Designing a minibinder against a bacterial HhH-GPD domain protein

The target is a bacterial HhH-GPD domain-containing protein.

Target sequence: MWIPPKSPYDLLQERYWPNDWKILIVCLMLNQTSRKQVEPMIERFFDKWPTASDAAFADEEEMREVVKSLGMYNRRVKTIKNMSNQYLSGFENAKELYGCGKYADDAYRIFMKGDWQDVEPNDQALNKYHDWLKEENNVSV

Starting binder sequence: SDTLDLEGYTEAEQAKIVGDEIMAIAKEVDIDEQQVRDRLEGMPLDDRKIFYKMMMKERRKVLRERAASGQ

Backbone model:
């Protein structure tokens, strides 16, 4: 069983383990944004839509208002609802899901699958976590 | 069943009950108790319920493996 350790970097994805859908939502929100933009609004998002089903069936106008501060909010609403619908149908790899590419797949492998050793993140925050995880395992030997 | 009877408890009490059951499973199946404890810290009830289901799945796997090996 893979339990990703908490790091000193406190990535947003760390906060939502073991909830894989919430981790994927965080990845979608961080697309072309920053942690500083996402962190103030993400808990309000999950308060309104705590599950993939809630998000998939959410009122689009209501969701637009919550994600408006991130920009590109029409596109974000579409992406969130489509990803959430696909999530409910099941998947093997995060790349199968609408709006999920290398960044989301790397995060999913690191935090959920546990096959982190084969992951080579391009994202700076994921790289910090990944490098820290390598050091922790070398010290534990 | 993979569900705990939590009826009649407050949300805080339910979170404690679920956390205690997760810790008991970790001990039973030899999962690192400190890693589990670190993860439970600050974890809200709904996420604890997800974690509990994962722990119950792991418990069933381990007990099946022990039975097959004569343990």
């Amino acid at each position: 069983m893979w339990i990703p350790p908490k790091s000193p970097y406190d990535l947003l994805q760390e906060r939502y383990w073991p909830n894989d859908w919430k981790i994927l939502i965080v990845c979608l929100m961080l697309n072309q944004t920053s942690r500083k933009q996402v962190e103030p609004m993400i808990e309000r998002f999950f308060d309104k839509w705590p599950t993939a089903s809630d998000a998939a069936f959410a009122d689009e106008e209501e969701m637009r208002e919550v994600v408006k501060s991130l920009g590109m909010y029409n596109r974000r609403v579409k992406t969130i609802k489509n990803m959430s619908n696909q999530y409910l149908s099941g998947f093997e790899n995060a790349k199968e899901l609408y709006g999920c590419g290398k960044y989301a797949d790397d995060a999913y492998r690191i935090f959920m699958k546990g096959d982190w050793q084969d992951v080579e993140p391009n994202d700076q925050a994921l790289n910090k976590y990944h490098d820290w995880l390598k050091e922790e395992n070398n010290v534990s030997v | 069943s993979d569900t705990l009877d939590l009826e009649g408890y407050t949300e805080a009490e339910q979170a404690k009950i679920v956390g205690d059951e997760i810790m008991a499973i970790a001990k039973e199946v030899d999962i690192d108790e400190q890693q589990v404890r670190d993860r439970l810290e600050g974890m809200p009830l709904d996420d604890r319920k997800i974690f509990y289901k994962m722990m119950m799945k792991e418990r069933r796997k381990v007990l099946r493996e022990r039975a097959a090996s004569g343990q």

All structures and changes in binding described here come from computational prediction, and none has been measured.

Design 1. In the starting binder, our first reference, D38 on helix 2 has a backbone hydrogen bond with the target's K6. What does the replacement D38N do?

Prediction: Affinity is expected to stay about the same, and the reference is kept. N38 makes the same backbone bond, which probably has little need for the side chain's charge.

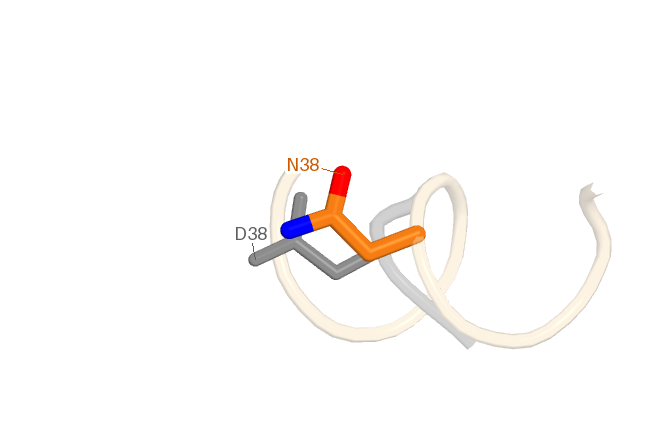
Close-up of D38N with the old side chain in gray and the new in orange; target residues, otherwise blue, are too distant to appear. The close-ups each come from a single predicted structure, whose polar contacts are dashed; the text follows the consensus of the predictions, so the two can differ.

Design 2. The binder's loop residue E41 grazes target K6, while F51 on helix 3 rests against target M1 and W17. How does E41D+F51W fare?

Prediction: The pair is expected to reduce affinity and is dropped. D41 remains marginal, and W51 adds contacts with target I3 and P18. The larger ring may fit awkwardly, though this design cannot separate the two replacements.

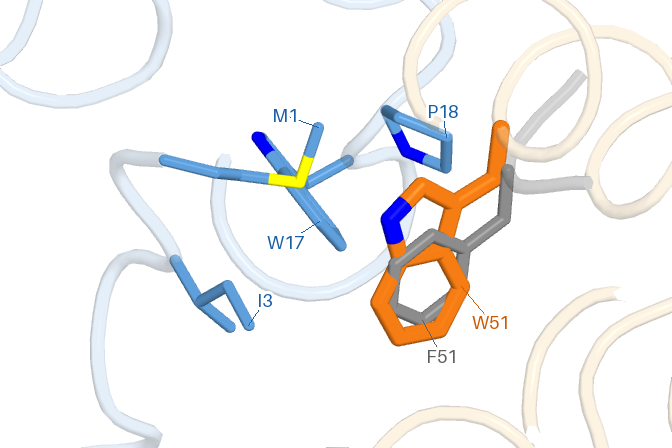
F51W with target M1, I3, W17 and P18.

Design 3. R39 on binder helix 2 lies against target I3, P4, K6 and W17 and hydrogen-bonds to the backbone of P4 and E14. What follows from R39Q?

Prediction: R39Q is expected to enhance affinity, and this design becomes the reference. Q39 keeps target I3, W17 and the bond to P4 while giving up K6 and E14, and binder F51 now meets target P18. A shorter, neutral side chain that still donates a hydrogen bond may let the surfaces settle together more comfortably.

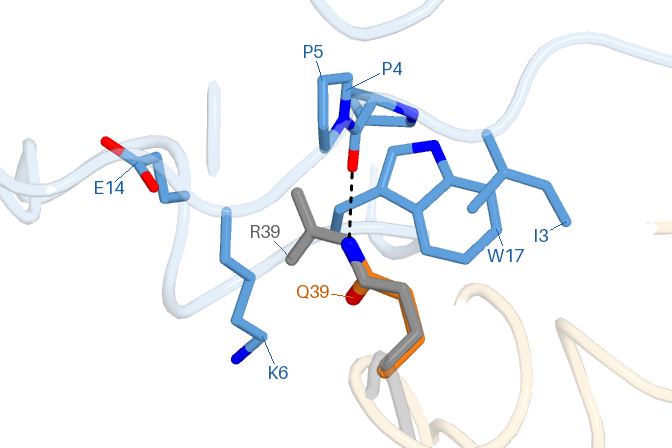
R39Q among target I3, P4, P5, K6, E14 and W17.

Design 4. I31, in a binder loop, touches the target's M1. What is the effect of I31W?

Prediction: Reduced affinity is expected, so I31 stays. W31 reaches both M1 and I3 of the target, binder Q35 engages I3, and binder D47 forms a salt bridge with target K22. However, binder F51 loses target P18. The bulky ring may shift the binder at the expense of that packing.

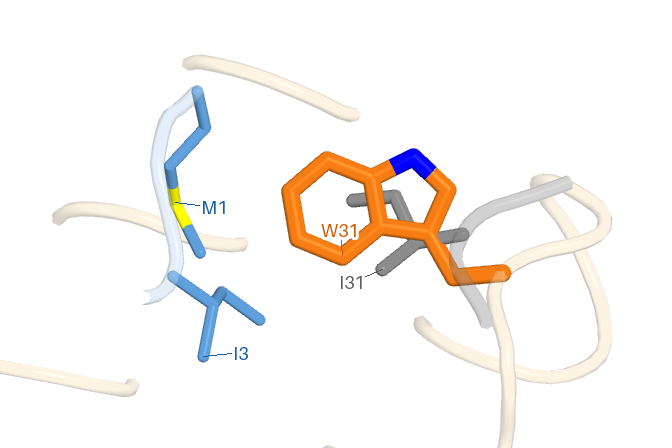
I31W beside target M1 and I3.

Design 5. The binder's F51 now sits against target M1, W17 and P18. What happens with F51E?

Prediction: This replacement is expected to reduce affinity greatly and is discarded. No reliable bound arrangement emerges, so its contacts are unknown. The likely cost is trading an aromatic ring for a charge among nonpolar side chains, where a carboxylate would shed water with little in return.

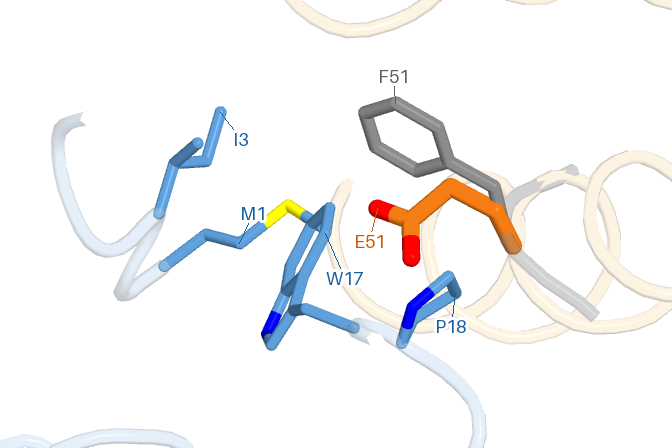
F51E laid onto the reference's pose, with target M1, I3, W17 and P18.

Design 6. I50 on binder helix 3 leans on target P18 and N19. How does I50Q compare?

Prediction: Glutamine is expected to reduce affinity, and I50 is retained. Q50 still touches target P18 and hydrogen-bonds to its backbone, but it leaves N19, and binder F51 loses P18. The new bond apparently does not repay the lost packing.

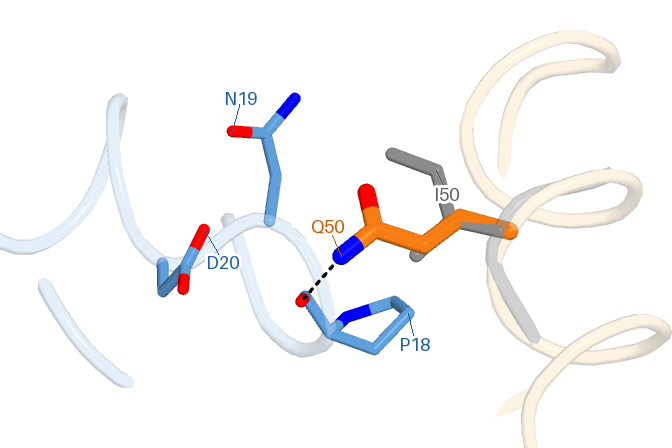
I50Q near target P18, N19 and D20.

Design 7. M54, also on binder helix 3, contacts target M1, W17 and P18. What does M54I bring?

Prediction: A reduction in affinity is expected, leaving the reference unchanged. I54 holds target M1 and P18 but misses W17, and binder F51 separates from M1. Isoleucine branches close to the backbone and probably cannot follow this surface as the longer, flexible methionine does.

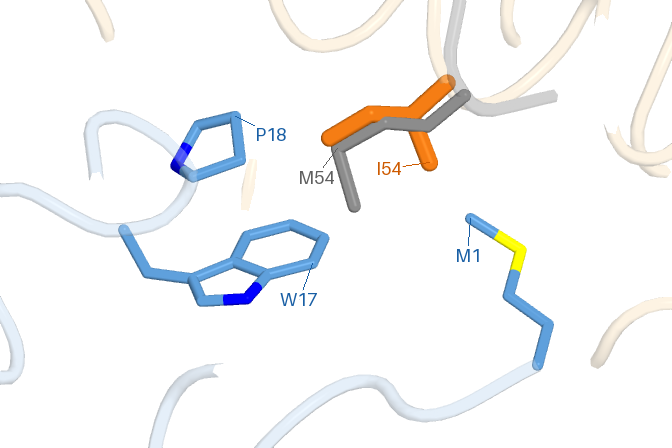
M54I with target M1, W17 and P18.

Design 8. Binder F51 touches target M1, W17 and P18 in the reference. What does F51W do on its own?

Prediction: By itself, F51W is expected to reduce affinity, so phenylalanine remains. W51 keeps those partners and adds target I3, which leaves the loss unexplained by contacts. The indole may simply be the wrong shape, and it plausibly contributed to the result of design 2.

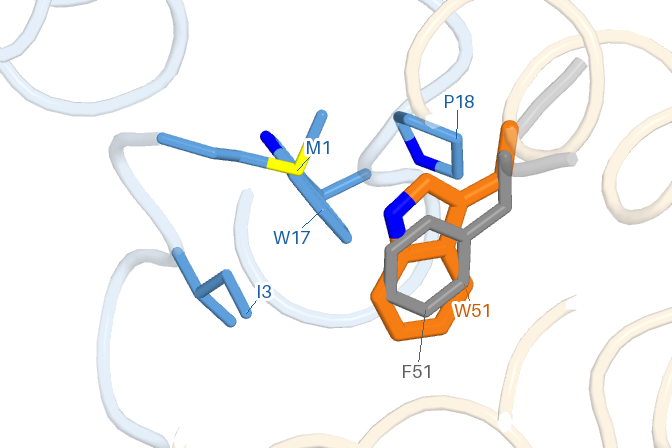
The single replacement F51W amid target M1, I3, W17 and P18.

Design 9. The binder's M54 spans target M1, W17 and P18. What comes of placing a ring there with M54F?

Prediction: The ring is expected to reduce affinity and is not adopted. F54 keeps target M1 and P18 but exchanges W17 for M112, while binder I31 loses target M1. Both isoleucine and phenylalanine forfeit W17, suggesting that this position needs to reach it and that hydrophobicity alone is insufficient.

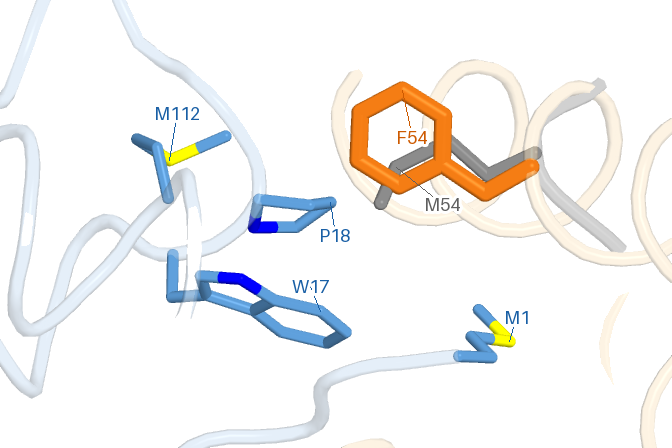
M54F with target M1, W17, P18 and M112.

Design 10. Binder Q39 touches target I3 and W17 and hydrogen-bonds to the backbone of P4. How does Q39W fare?

Prediction: A large reduction in affinity is expected, and Q39 stays. W39 preserves the bond and contacts target P4, K6, E14 and W17, but not I3. Binder Q35 and E58 gain bonds to the target backbone, while binder I31 loses target M1 and binder M43 loses target W17. As with arginine, a large side chain here may disturb how the rest of the binder sits.

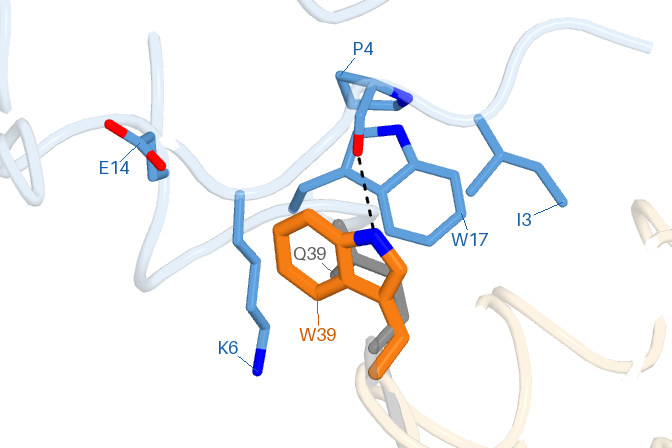
Q39W among target I3, P4, K6, E14 and W17.

Design 11. Q35 on binder helix 2 only brushes target I3 and P5. What is the effect of Q35W?

Prediction: Q35W is expected to reduce affinity sharply and is set aside. The binder can no longer be placed on the target with any certainty. Perhaps a broad, rigid ring has no room beside this stretch of the target.

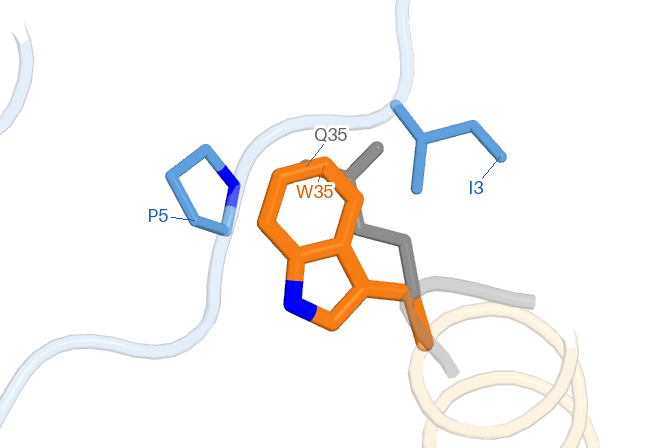
Q35W next to target I3 and P5.

Design 12. Binder Q35 has that light contact with target I3 and P5, and R59 on helix 3 has no lasting contact with the target. What does Q35R+R59K do?

Prediction: Together they are expected to enhance affinity, and both join R39Q in the reference. R35 lies along target I3 and P5 and hydrogen-bonds to the backbone of I3, while binder Q39 lets go of I3. A slender, flexible side chain may suit this extended segment, but neither replacement can be credited alone.

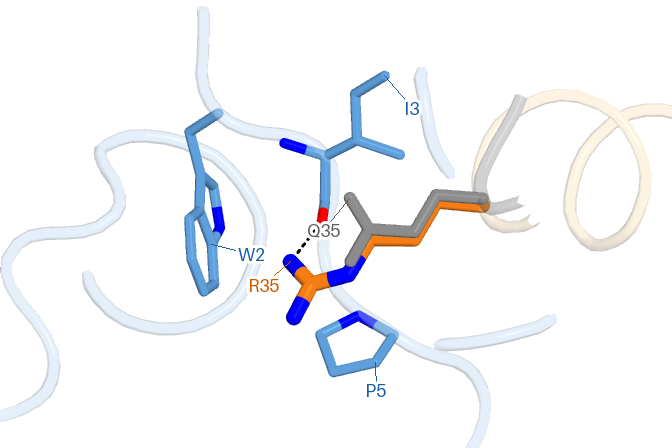
Q35R with target W2, I3 and P5.

Design 13. The binder's I50 rests on target P18 and N19. What changes with I50M?

Prediction: Essentially no change in affinity is expected, and the reference keeps I50. M50 has the same partners. Taken with I50Q, this suggests that nonpolar character matters more here than exact shape.

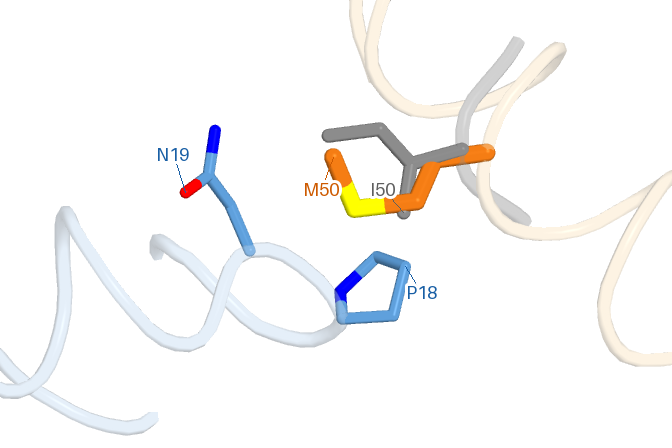
I50M against target P18 and N19.

Design 14. Binder Q39 bonds to the backbone of target P4 and touches W17, and binder M54 contacts target M1, W17 and P18. What follows from Q39D+M54W?

Prediction: The combination is expected to reduce affinity severely and is rejected. It yields no dependable model of the complex. Charged aspartate cannot donate a hydrogen bond as glutamine does, and tryptophan may crowd the methionine's space, so either or both could be responsible.

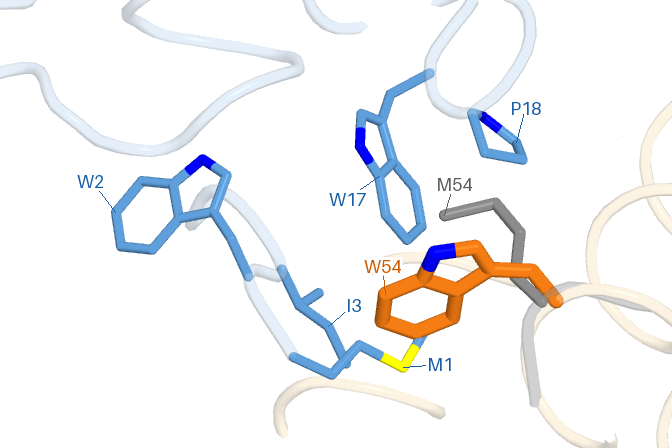
M54W laid onto the reference's pose, with target M1, W2, I3, W17 and P18.

Design 15. Binder R35 runs along target I3 and P5 and bonds to the backbone of I3. What happens when R35A shortens it?

Prediction: Expected affinity is about level, and R35 stays in the reference. A35 scarcely reaches target I3, but binder Q39 regains it, and binder D38 and E41 gain backbone hydrogen bonds with target K6. These may compensate. The arginine thus looks dispensable, which leaves the source of the gain in design 12 uncertain.

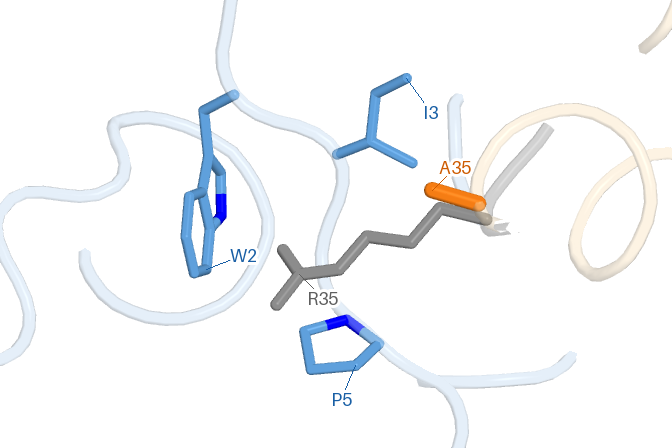
R35A beside target W2, I3 and P5.

Design 16. In the current reference, binder F51 is surrounded by target M1, I3, W17 and P18. What does adding a hydroxyl through F51Y do?

Prediction: Tyrosine is expected to reduce affinity greatly, so F51 is kept. The bound position becomes too uncertain to read contacts from. The hydroxyl probably either clashes or is buried without a hydrogen-bond partner, in keeping with a snug nonpolar site that also disfavors glutamate and tryptophan.

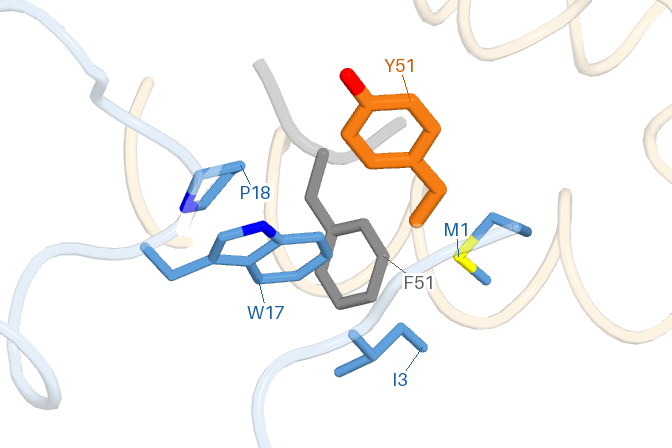
F51Y amid target M1, I3, W17 and P18.

Design 17. D47 on binder helix 3 hydrogen-bonds to target N19 and forms a salt bridge with K22. How does D47H fare?

Prediction: Histidine is expected to enhance affinity, and this design becomes the reference. H47 lies against target Y16 and N19 and hydrogen-bonds to K22. Binder D46 takes over the salt bridge, and binder D38 and E41 gain backbone bonds with target K6. The ring seems to add packing while a neighbor keeps the lysine's charge paired.

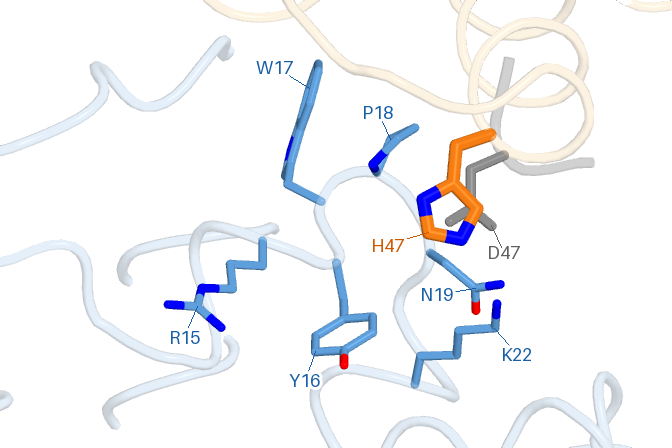
D47H with target R15, Y16, W17, P18, N19 and K22.

The best design overall is design 17, which carries Q35R+R39Q+D47H+R59K and is predicted to bind far more strongly than the starting binder.

Final binder sequence: SDTLDLEGYTEAEQAKIVGDEIMAIAKEVDIDEQRVRDQLEGMPLDHRKIFYKMMMKEKRKVLRERAASGQ

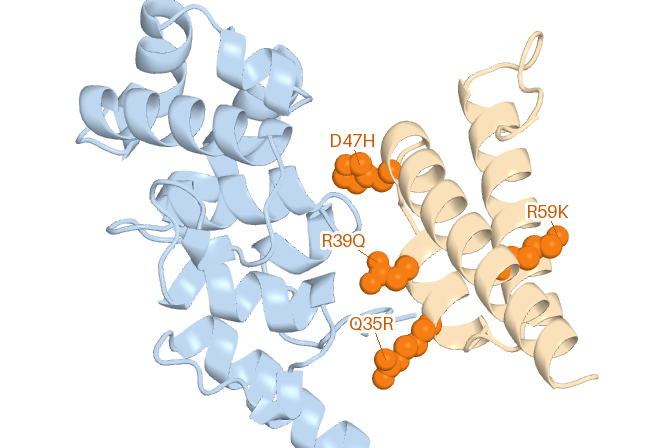
The final complex, with the target in pale blue, the binder in pale orange and the side chains that differ from the start as orange spheres.

Against this target, the predictions favor a closely fitted nonpolar face over its M1, I3, W17 and P18. At the center, the binder does best with phenylalanine at 51 and flexible methionine at 54. Isoleucine or methionine serves at 50, against target P18 and N19. Binder M43, M55 and E58 also touch this patch, though no replacement tests them.

Around that center, the predictions favor glutamine at binder position 39, bonding to the backbone of target P4, and histidine at 47, beside target Y16 and N19, with binder D46 pairing with target K22. Binder position 35 accepts arginine or alanine when K59 is present, and 38 accepts aspartate or asparagine.

In the binder, the predictions disfavor a charge or hydroxyl at 51, glutamine at 50, isoleucine or phenylalanine at 54, and tryptophan at 31, 35, 39 or 51. Larger side chains often touch more of this target while lowering expected affinity, so preserving the central fit appears to matter more than adding contacts.